Side-chain changes in a minibinder against an acyl-ACP thioesterase hotdog domain

The binder covered an exposed strand of the target, together with parts of the neighboring strands, a helix and a loop. The target was an acyl-ACP thioesterase N-terminal hotdog domain-containing protein from Cytophagales, and the binder was an 81-residue miniprotein. All structures and shifts in binding were predicted by computation, and none was checked by measurement.

Target sequence: MLAIYESTFEVTAADLDDMQHVNNVRYLQWVQDVSEAAWTQTAKPKWLEQYKWVAINHFIEYKKPAFLGDKILVKTHVQEHTGVKSNRLVRMFNATTGDLLMQSSSWWCMIDANSLKPTRIPKEVTEAFV

Starting binder sequence: GFYKKEGVTAVEFYDEKGNLVSEVIFDFSPFLKFGNIKLARKLYELMRDIILDYKKLTEEEKEEVIEKLTKAFEEALKKLQ

A model of the two together, with the target as the first chain:
């Protein structure tokens, strides 16, 4: 049973660049927002208190542009865990056409919330996101 | 690019028509805030190792990303010292 997080939203004028396409900065913000939401939806209360995540990097591939009024379907899950880091895949689709608009692979480092140091991801956490 | 925030580095890749097709983004800003040189170095090494393993990047693209990552890390170290 994969821990897949899904959400939908609509593109607004504030999301667009001068070319009337969704601004690339907006996609990065959406990746970060959905990643946080996926964590908070699944994480036990004690995990939310004990751990934080810091992005290591994002690799983003742009497949097709998105435009004002498009409905965006986001699907995201963890692909891999190793030591202190976890890889999250995010895919964003045009909900009407089914077209893949963008895909990202992001590495996140787990941080102990008290010491602010990288910490090994507990097995119970990795098992919750398989 | 529009990622001119301190601590953020982006490496953008374009097709022959000039369309942005992909990018790699690093954010050192949390590490600058921590002020911990050893932590920053460990995270740099993780970032570098991840890029070296990116199968979707060519060797030339990996070299470009690593060069910019290394330069950004070196600049961050100067600010922490």
């Amino acid at each position: 049973m994969l821990a897949i997080y899904e959400s939908t939203f609509e593109v607004t004028a504030a999301d667009l660049d001068d070319m009337q396409h969704v601004n690339n900065v907006r996609y990065l913000q959406w990746v970060q927002d959905v990643s946080e939401a996926a964590w908070t939806q699944t994480a036990k209360p004690k995990w939310l208190e004990q751990y934080k995540w810091v992005a290591i990097n994002h690799f983003i591939e742009y497949k097709k542009p998105a435009f004002l009024g498009d409905k965006i379907l986001v699907k995201t899950h963890v692909q891999e865990h190793t030591g202190v880091k976890s890889n999250r895949l995010v895919r964003m689709f045009n909900a009407t056409t089914g077209d893949l608009l963008m895909q990202s692979s992001s590495w996140w480092c787990m941080i102990d919330a008290n010491s602010l140091k990288p910490t090994r991801i507990p097995k119970e956490v990795t098992e919750a996101f398989v | 690019g529009f990622y001119k925030k301190e601590g953020v580095t982006a490496v953008e890749f374009y097709d022959e028509k000039g369309n942005l097709v992909s990018e790699v983004i690093f954010d050192f800003s949390p590490f600058l805030k921590f002020g911990n040189i050893k932590l920053a170095r460990k995270l740099y090494e993780l970032m570098r190792d991840i890029i070296l393993d990116y199968k979707k990047l060519t060797e030339e693209e990996k070299e470009e990303v690593i060069e910019k990552l290394t330069k950004a890390f070196e600049e961050a170290l100067k600010k922490l010292q």

In the starting model, the binder's second strand paired with target H58, I60 and Y62 through backbone hydrogen bonds. Its first two helices lay against target V54, I56, K85, W107, L116 and P118. Each round altered the parent sequence, meaning the best design up to that point.

In round 1, the E23F variant seemed, by prediction, to bind far less strongly than the parent sequence. Binder E23 had both rested against target Y62 and hydrogen-bonded to it. Phenylalanine kept the backbone bond to target I60 and packed against I60 and Y62, but lost the bond to the tyrosine. Added nonpolar contact apparently could not replace that polar interaction, and E23 was retained.

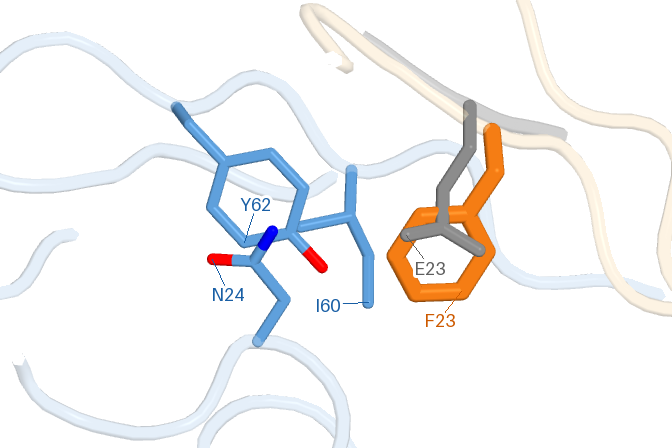
E23F beside target N24, I60 and Y62, with the old side chain in gray, the new one in orange and target residues in blue. These views use one predicted model apiece and draw its polar contacts as dashes; the text follows the consensus of the predictions, so the two can differ.

With F34V present in round 2, the binder's predicted hold on the target stayed about the same. Binder F34, in the first helix, had leaned on target L116, whereas valine found no steady partner. Binder P30 also left target V54, while binder L46 gained target I56. The aromatic contact appeared dispensable, but the change was not kept.

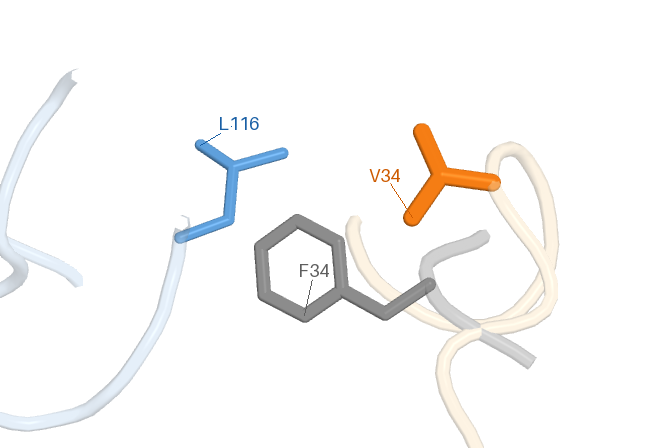
F34V with target L116.

I50V, in round 3, was predicted to benefit binding. In the binder's second helix, I50 had touched target I56, K85 and W107. Valine kept K85 and W107, and nearby binder L46 gained target V84 and C109. A slightly smaller side chain may have let the helix settle more snugly against the target's strands. The change entered the parent sequence.

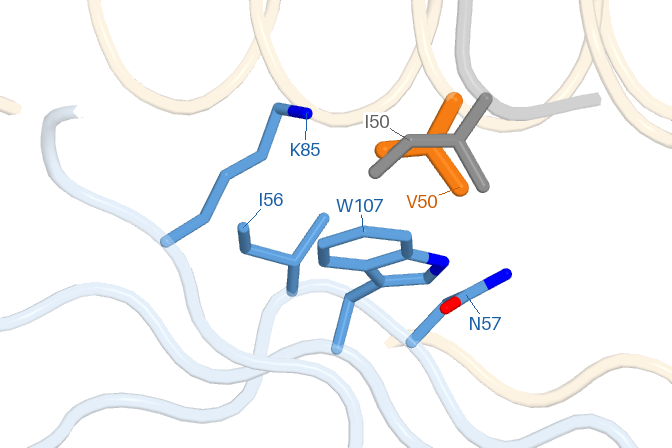
I50V among target I56, N57, K85 and W107.

The V8I variant of round 4 was expected to bind about as well as the parent sequence. Neither side chain at this position in the binder's first strand made lasting contact with the target, so the extra carbon presumably had little to offer. V8 remained.

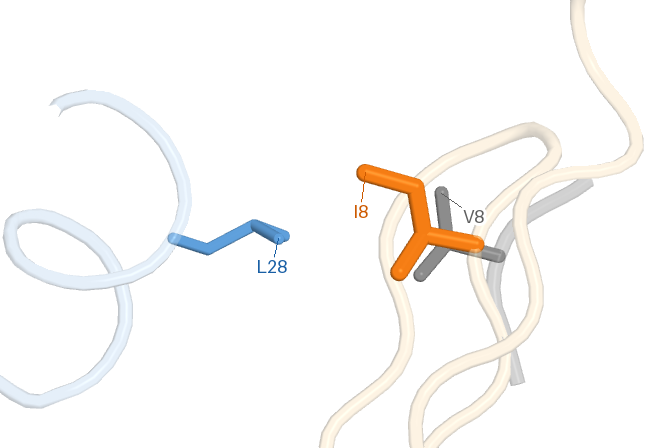
V8I with target L28.

Round 5 evaluated K42W and L57I together, and the computed call was neutral. In the second helix, binder K42 had only grazed target P118, and tryptophan packed against it. At binder loop position 57, isoleucine met target F59 as leucine had. Binder V50 also reached target I56. The added contacts brought no evident net gain, and neither change was adopted.

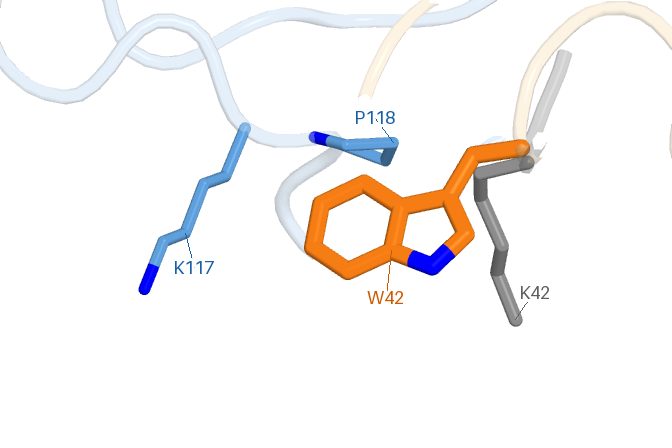
K42W beside target K117 and P118.

In round 6, the L39Q variant appeared in the model to bind less strongly than the parent sequence. Binder L39, in the second helix, had rested on target P118, while glutamine merely brushed target L116 and K117. Binder L43 and L46 also lost target C109. A nonpolar side chain probably suited the proline ring better and helped seat the helix, and the leucine stayed.

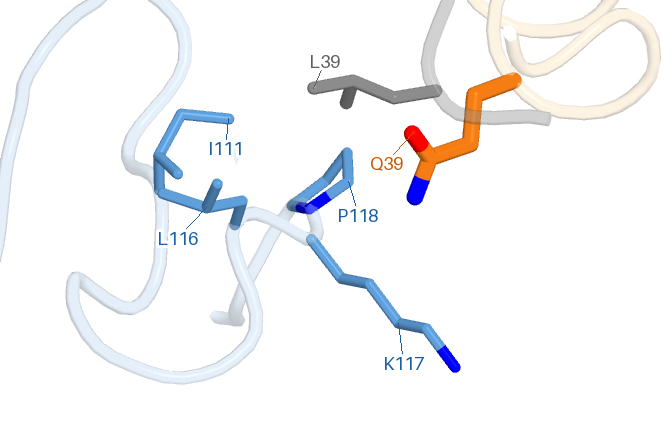
L39Q among target I111, L116, K117 and P118.

Once L43I was introduced in round 7, the binder's predicted hold tightened. Leucine at this second-helix position had contacted target C109, and isoleucine reached both C109 and target V54. Because the two side chains are the same size, the gain plausibly came from shape, with branching nearer the backbone fitting this nonpolar patch. The change was carried forward alongside I50V.

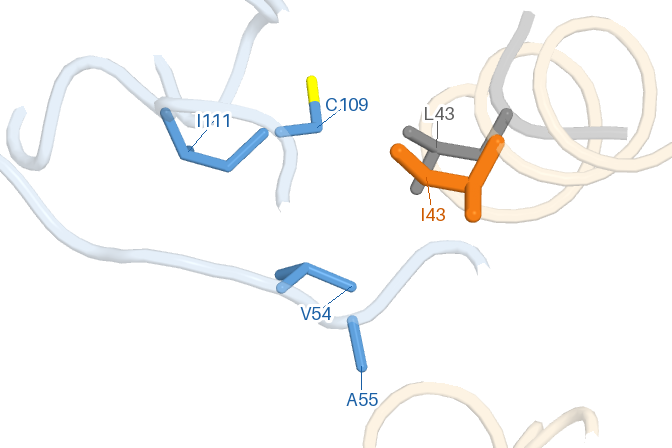
L43I among target V54, A55, C109 and I111.

S29R, in round 8, was predicted to be neutral for binding. Binder S29, in the first helix, had no stable target contact, and arginine only skimmed target Q32. So slight a touch from a flexible side chain probably added little, and the change was dropped.

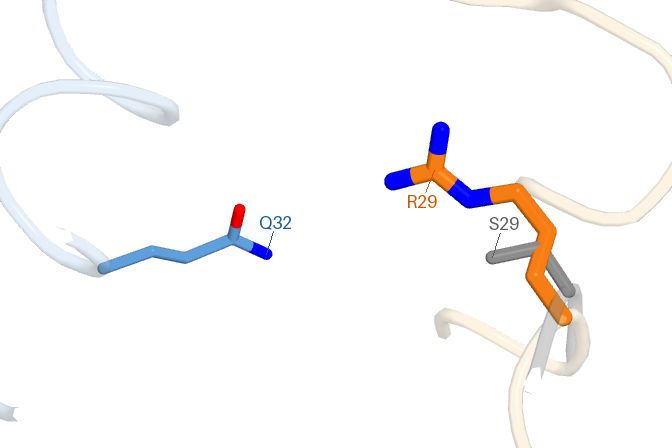
S29R with target Q32.

The I51K variant of round 9 was expected to bind far less tightly than the parent sequence. Binder I51, in the second helix, had scarcely touched target N57, and lysine made no steady contact, yet the whole binder shifted. Binder F31 left target V54, and binder L39 and K42 left target P118. Instead, binder V24 met target N57, and binder F73 met target V54 and A55. The isoleucine may have supported the binder's own packing in a way that a charged residue could not. It was retained.

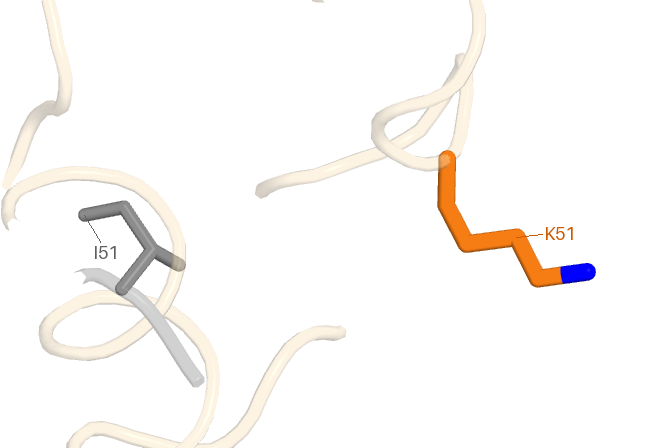
I51K, with the old binder laid onto the new pose.

Round 10 assessed S22W, and the prediction was neutral. On the binder's pairing strand, tryptophan lay against target F59 and E61 just as serine had, while binder K56 lost target F59. The large ring found no new partner and was not kept.

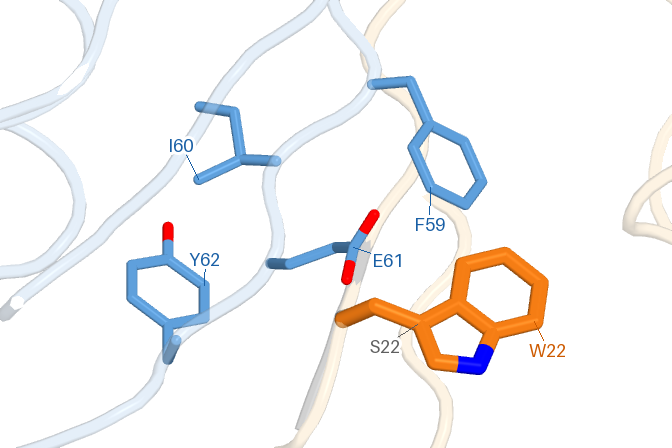
S22W beside target F59, I60, E61 and Y62.

Round 11 returned to V8I, now in a parent sequence carrying L43I, and the modelled binding seemed about as strong as without it. Binder position 8 still had no steady contact with the target, and valine again remained.

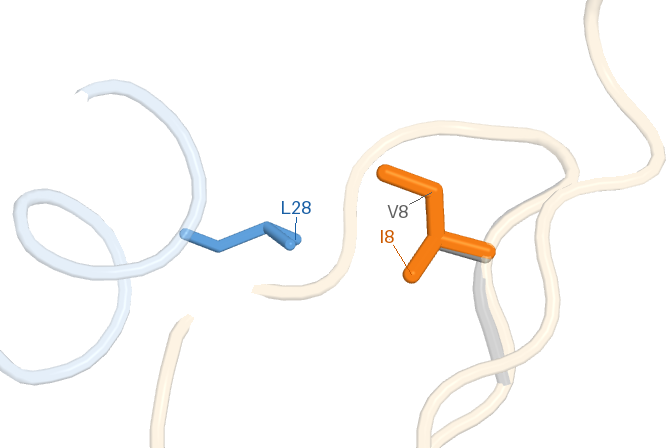
V8I in round 11, with target L28.

With V50T in place in round 12, the binder's computed hold was roughly unchanged. Binder V50 had been touching target I56 and W107. Threonine, similar in shape but bearing a hydroxyl, kept W107, lost I56 and hydrogen-bonded to target K85, while binder I25 gained packing against target H58. The gains may have balanced the lost nonpolar contact. V50 was kept.

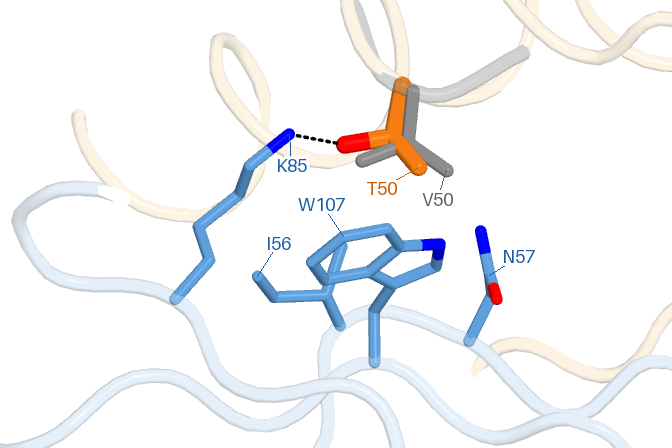
V50T among target I56, N57, K85 and W107.

K42T and Y54M, made together in round 13, were predicted to be beneficial. Binder T42 touched target P118 as lysine had, and binder M54, in the loop after the second helix, lay on target F59 as tyrosine had. Binder L46 lost target V84. These contacts did not explain the gain, and neither change was tested alone, so the credit belonged to the pair. Both entered the parent sequence.

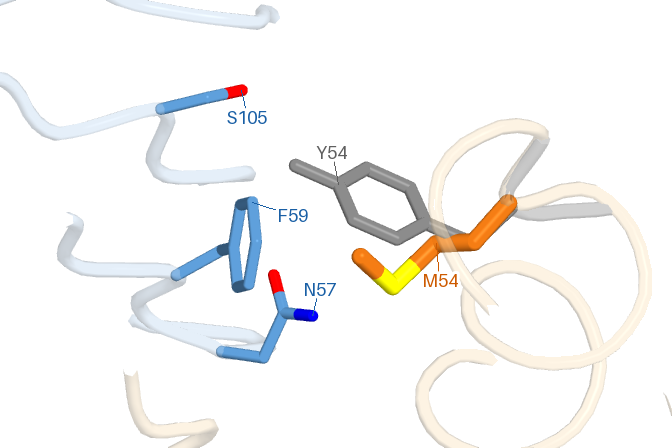
Y54M beside target N57, F59 and S105.

The I51Q variant of round 14 was expected to bind much less tightly than the parent sequence. Glutamine lost the faint contact with target N57, and the binder shifted as it had with lysine. Binder F31 came off target V54, binder L39 and T42 came off target P118, and binder V24 and F73 made the same new contacts as in round 9. Since glutamine is uncharged, loss of the branched hydrophobic side chain was a likelier common cause than charge. I51 stayed.

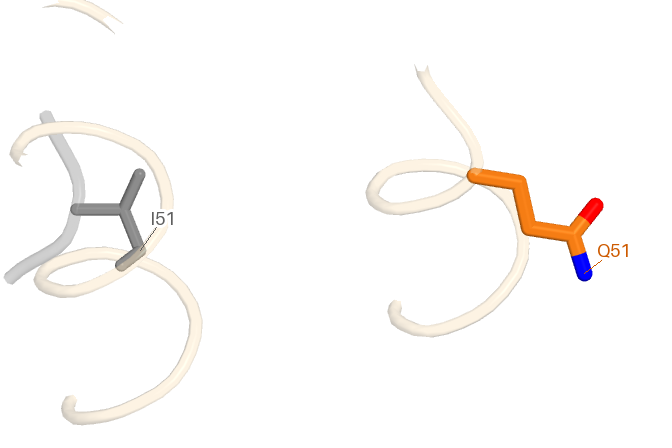
I51Q, with the old binder laid onto the new pose.

Round 15 evaluated M47R, and the computed verdict was neutral. Binder M47, in the second helix, had rested against target I56. Arginine preserved that contact and added hydrogen bonds to the backbone of target A55 and I56. The cost of stripping water from a charged group may have cancelled their value, and the change was not adopted.

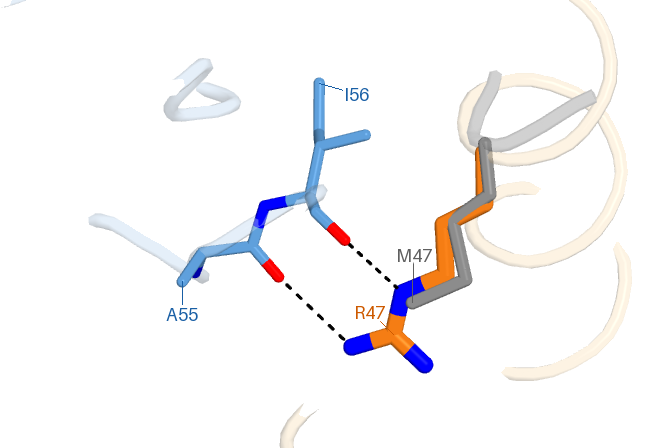
M47R beside target A55 and I56.

In round 16, the variant with V21L and K38E seemed, by prediction, to bind about as strongly as the parent sequence. Binder position 21 bonded to target Y62 through its backbone, which leucine could do as well as valine. Binder position 38, in the second helix, had no lasting target contact with either charge. Neither change was kept.

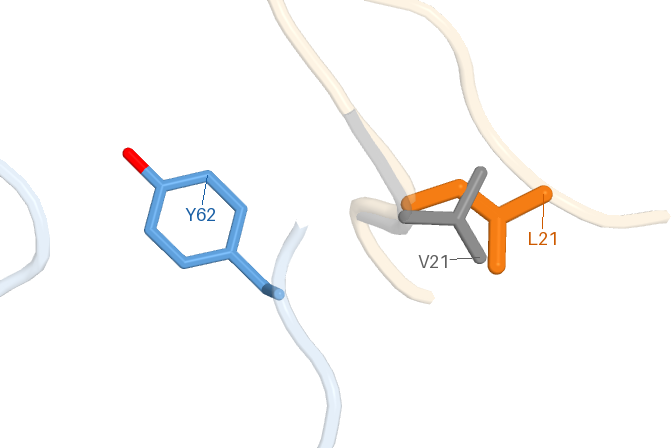
V21L with target Y62.

The best design was therefore that of round 13, carrying K42T, L43I, I50V and Y54M. It was predicted to bind far better than the starting design, and its interface was modelled with confidence.

Final binder sequence: GFYKKEGVTAVEFYDEKGNLVSEVIFDFSPFLKFGNIKLARTIYELMRDVILDMKKLTEEEKEEVIEKLTKAFEEALKKLQ

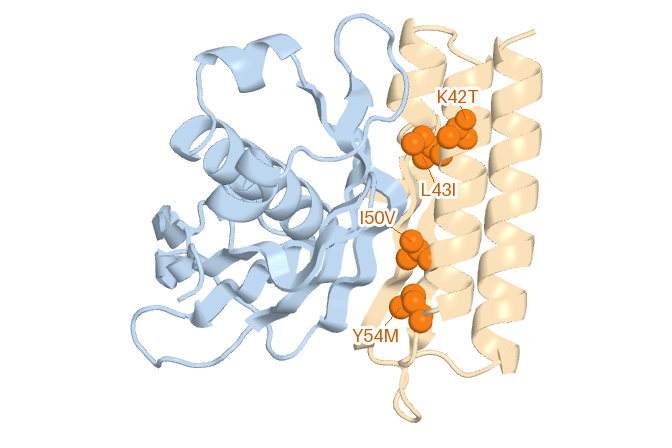
The final complex, with the target in pale blue, the binder in pale orange and the side chains that differ from the start as orange spheres.

Overall, the predictions favored a binder whose V21, E23 and I25 paired by backbone with target Y62, I60 and H58, with a side chain at position 23 able to hydrogen-bond to Y62. Along the second helix they favored well-fitted nonpolar residues: leucine at 39 against target P118, isoleucine at 43 against target V54 and C109, and a small branched residue at 50 against target W107, where threonine did about as well as valine. Binder L46 and M47 covered target I56, with arginine tolerated at 47. Binder T42 and M54 were favored as a pair, on target P118 and F59, and binder K56, never varied, formed a salt bridge with target E61. Larger side chains at binder positions 8, 22 and 29 brought no predicted gain. The changes to avoid were phenylalanine at 23, glutamine at 39, and polar or charged replacements for I51, which appeared to hold the binder in position despite hardly meeting the target.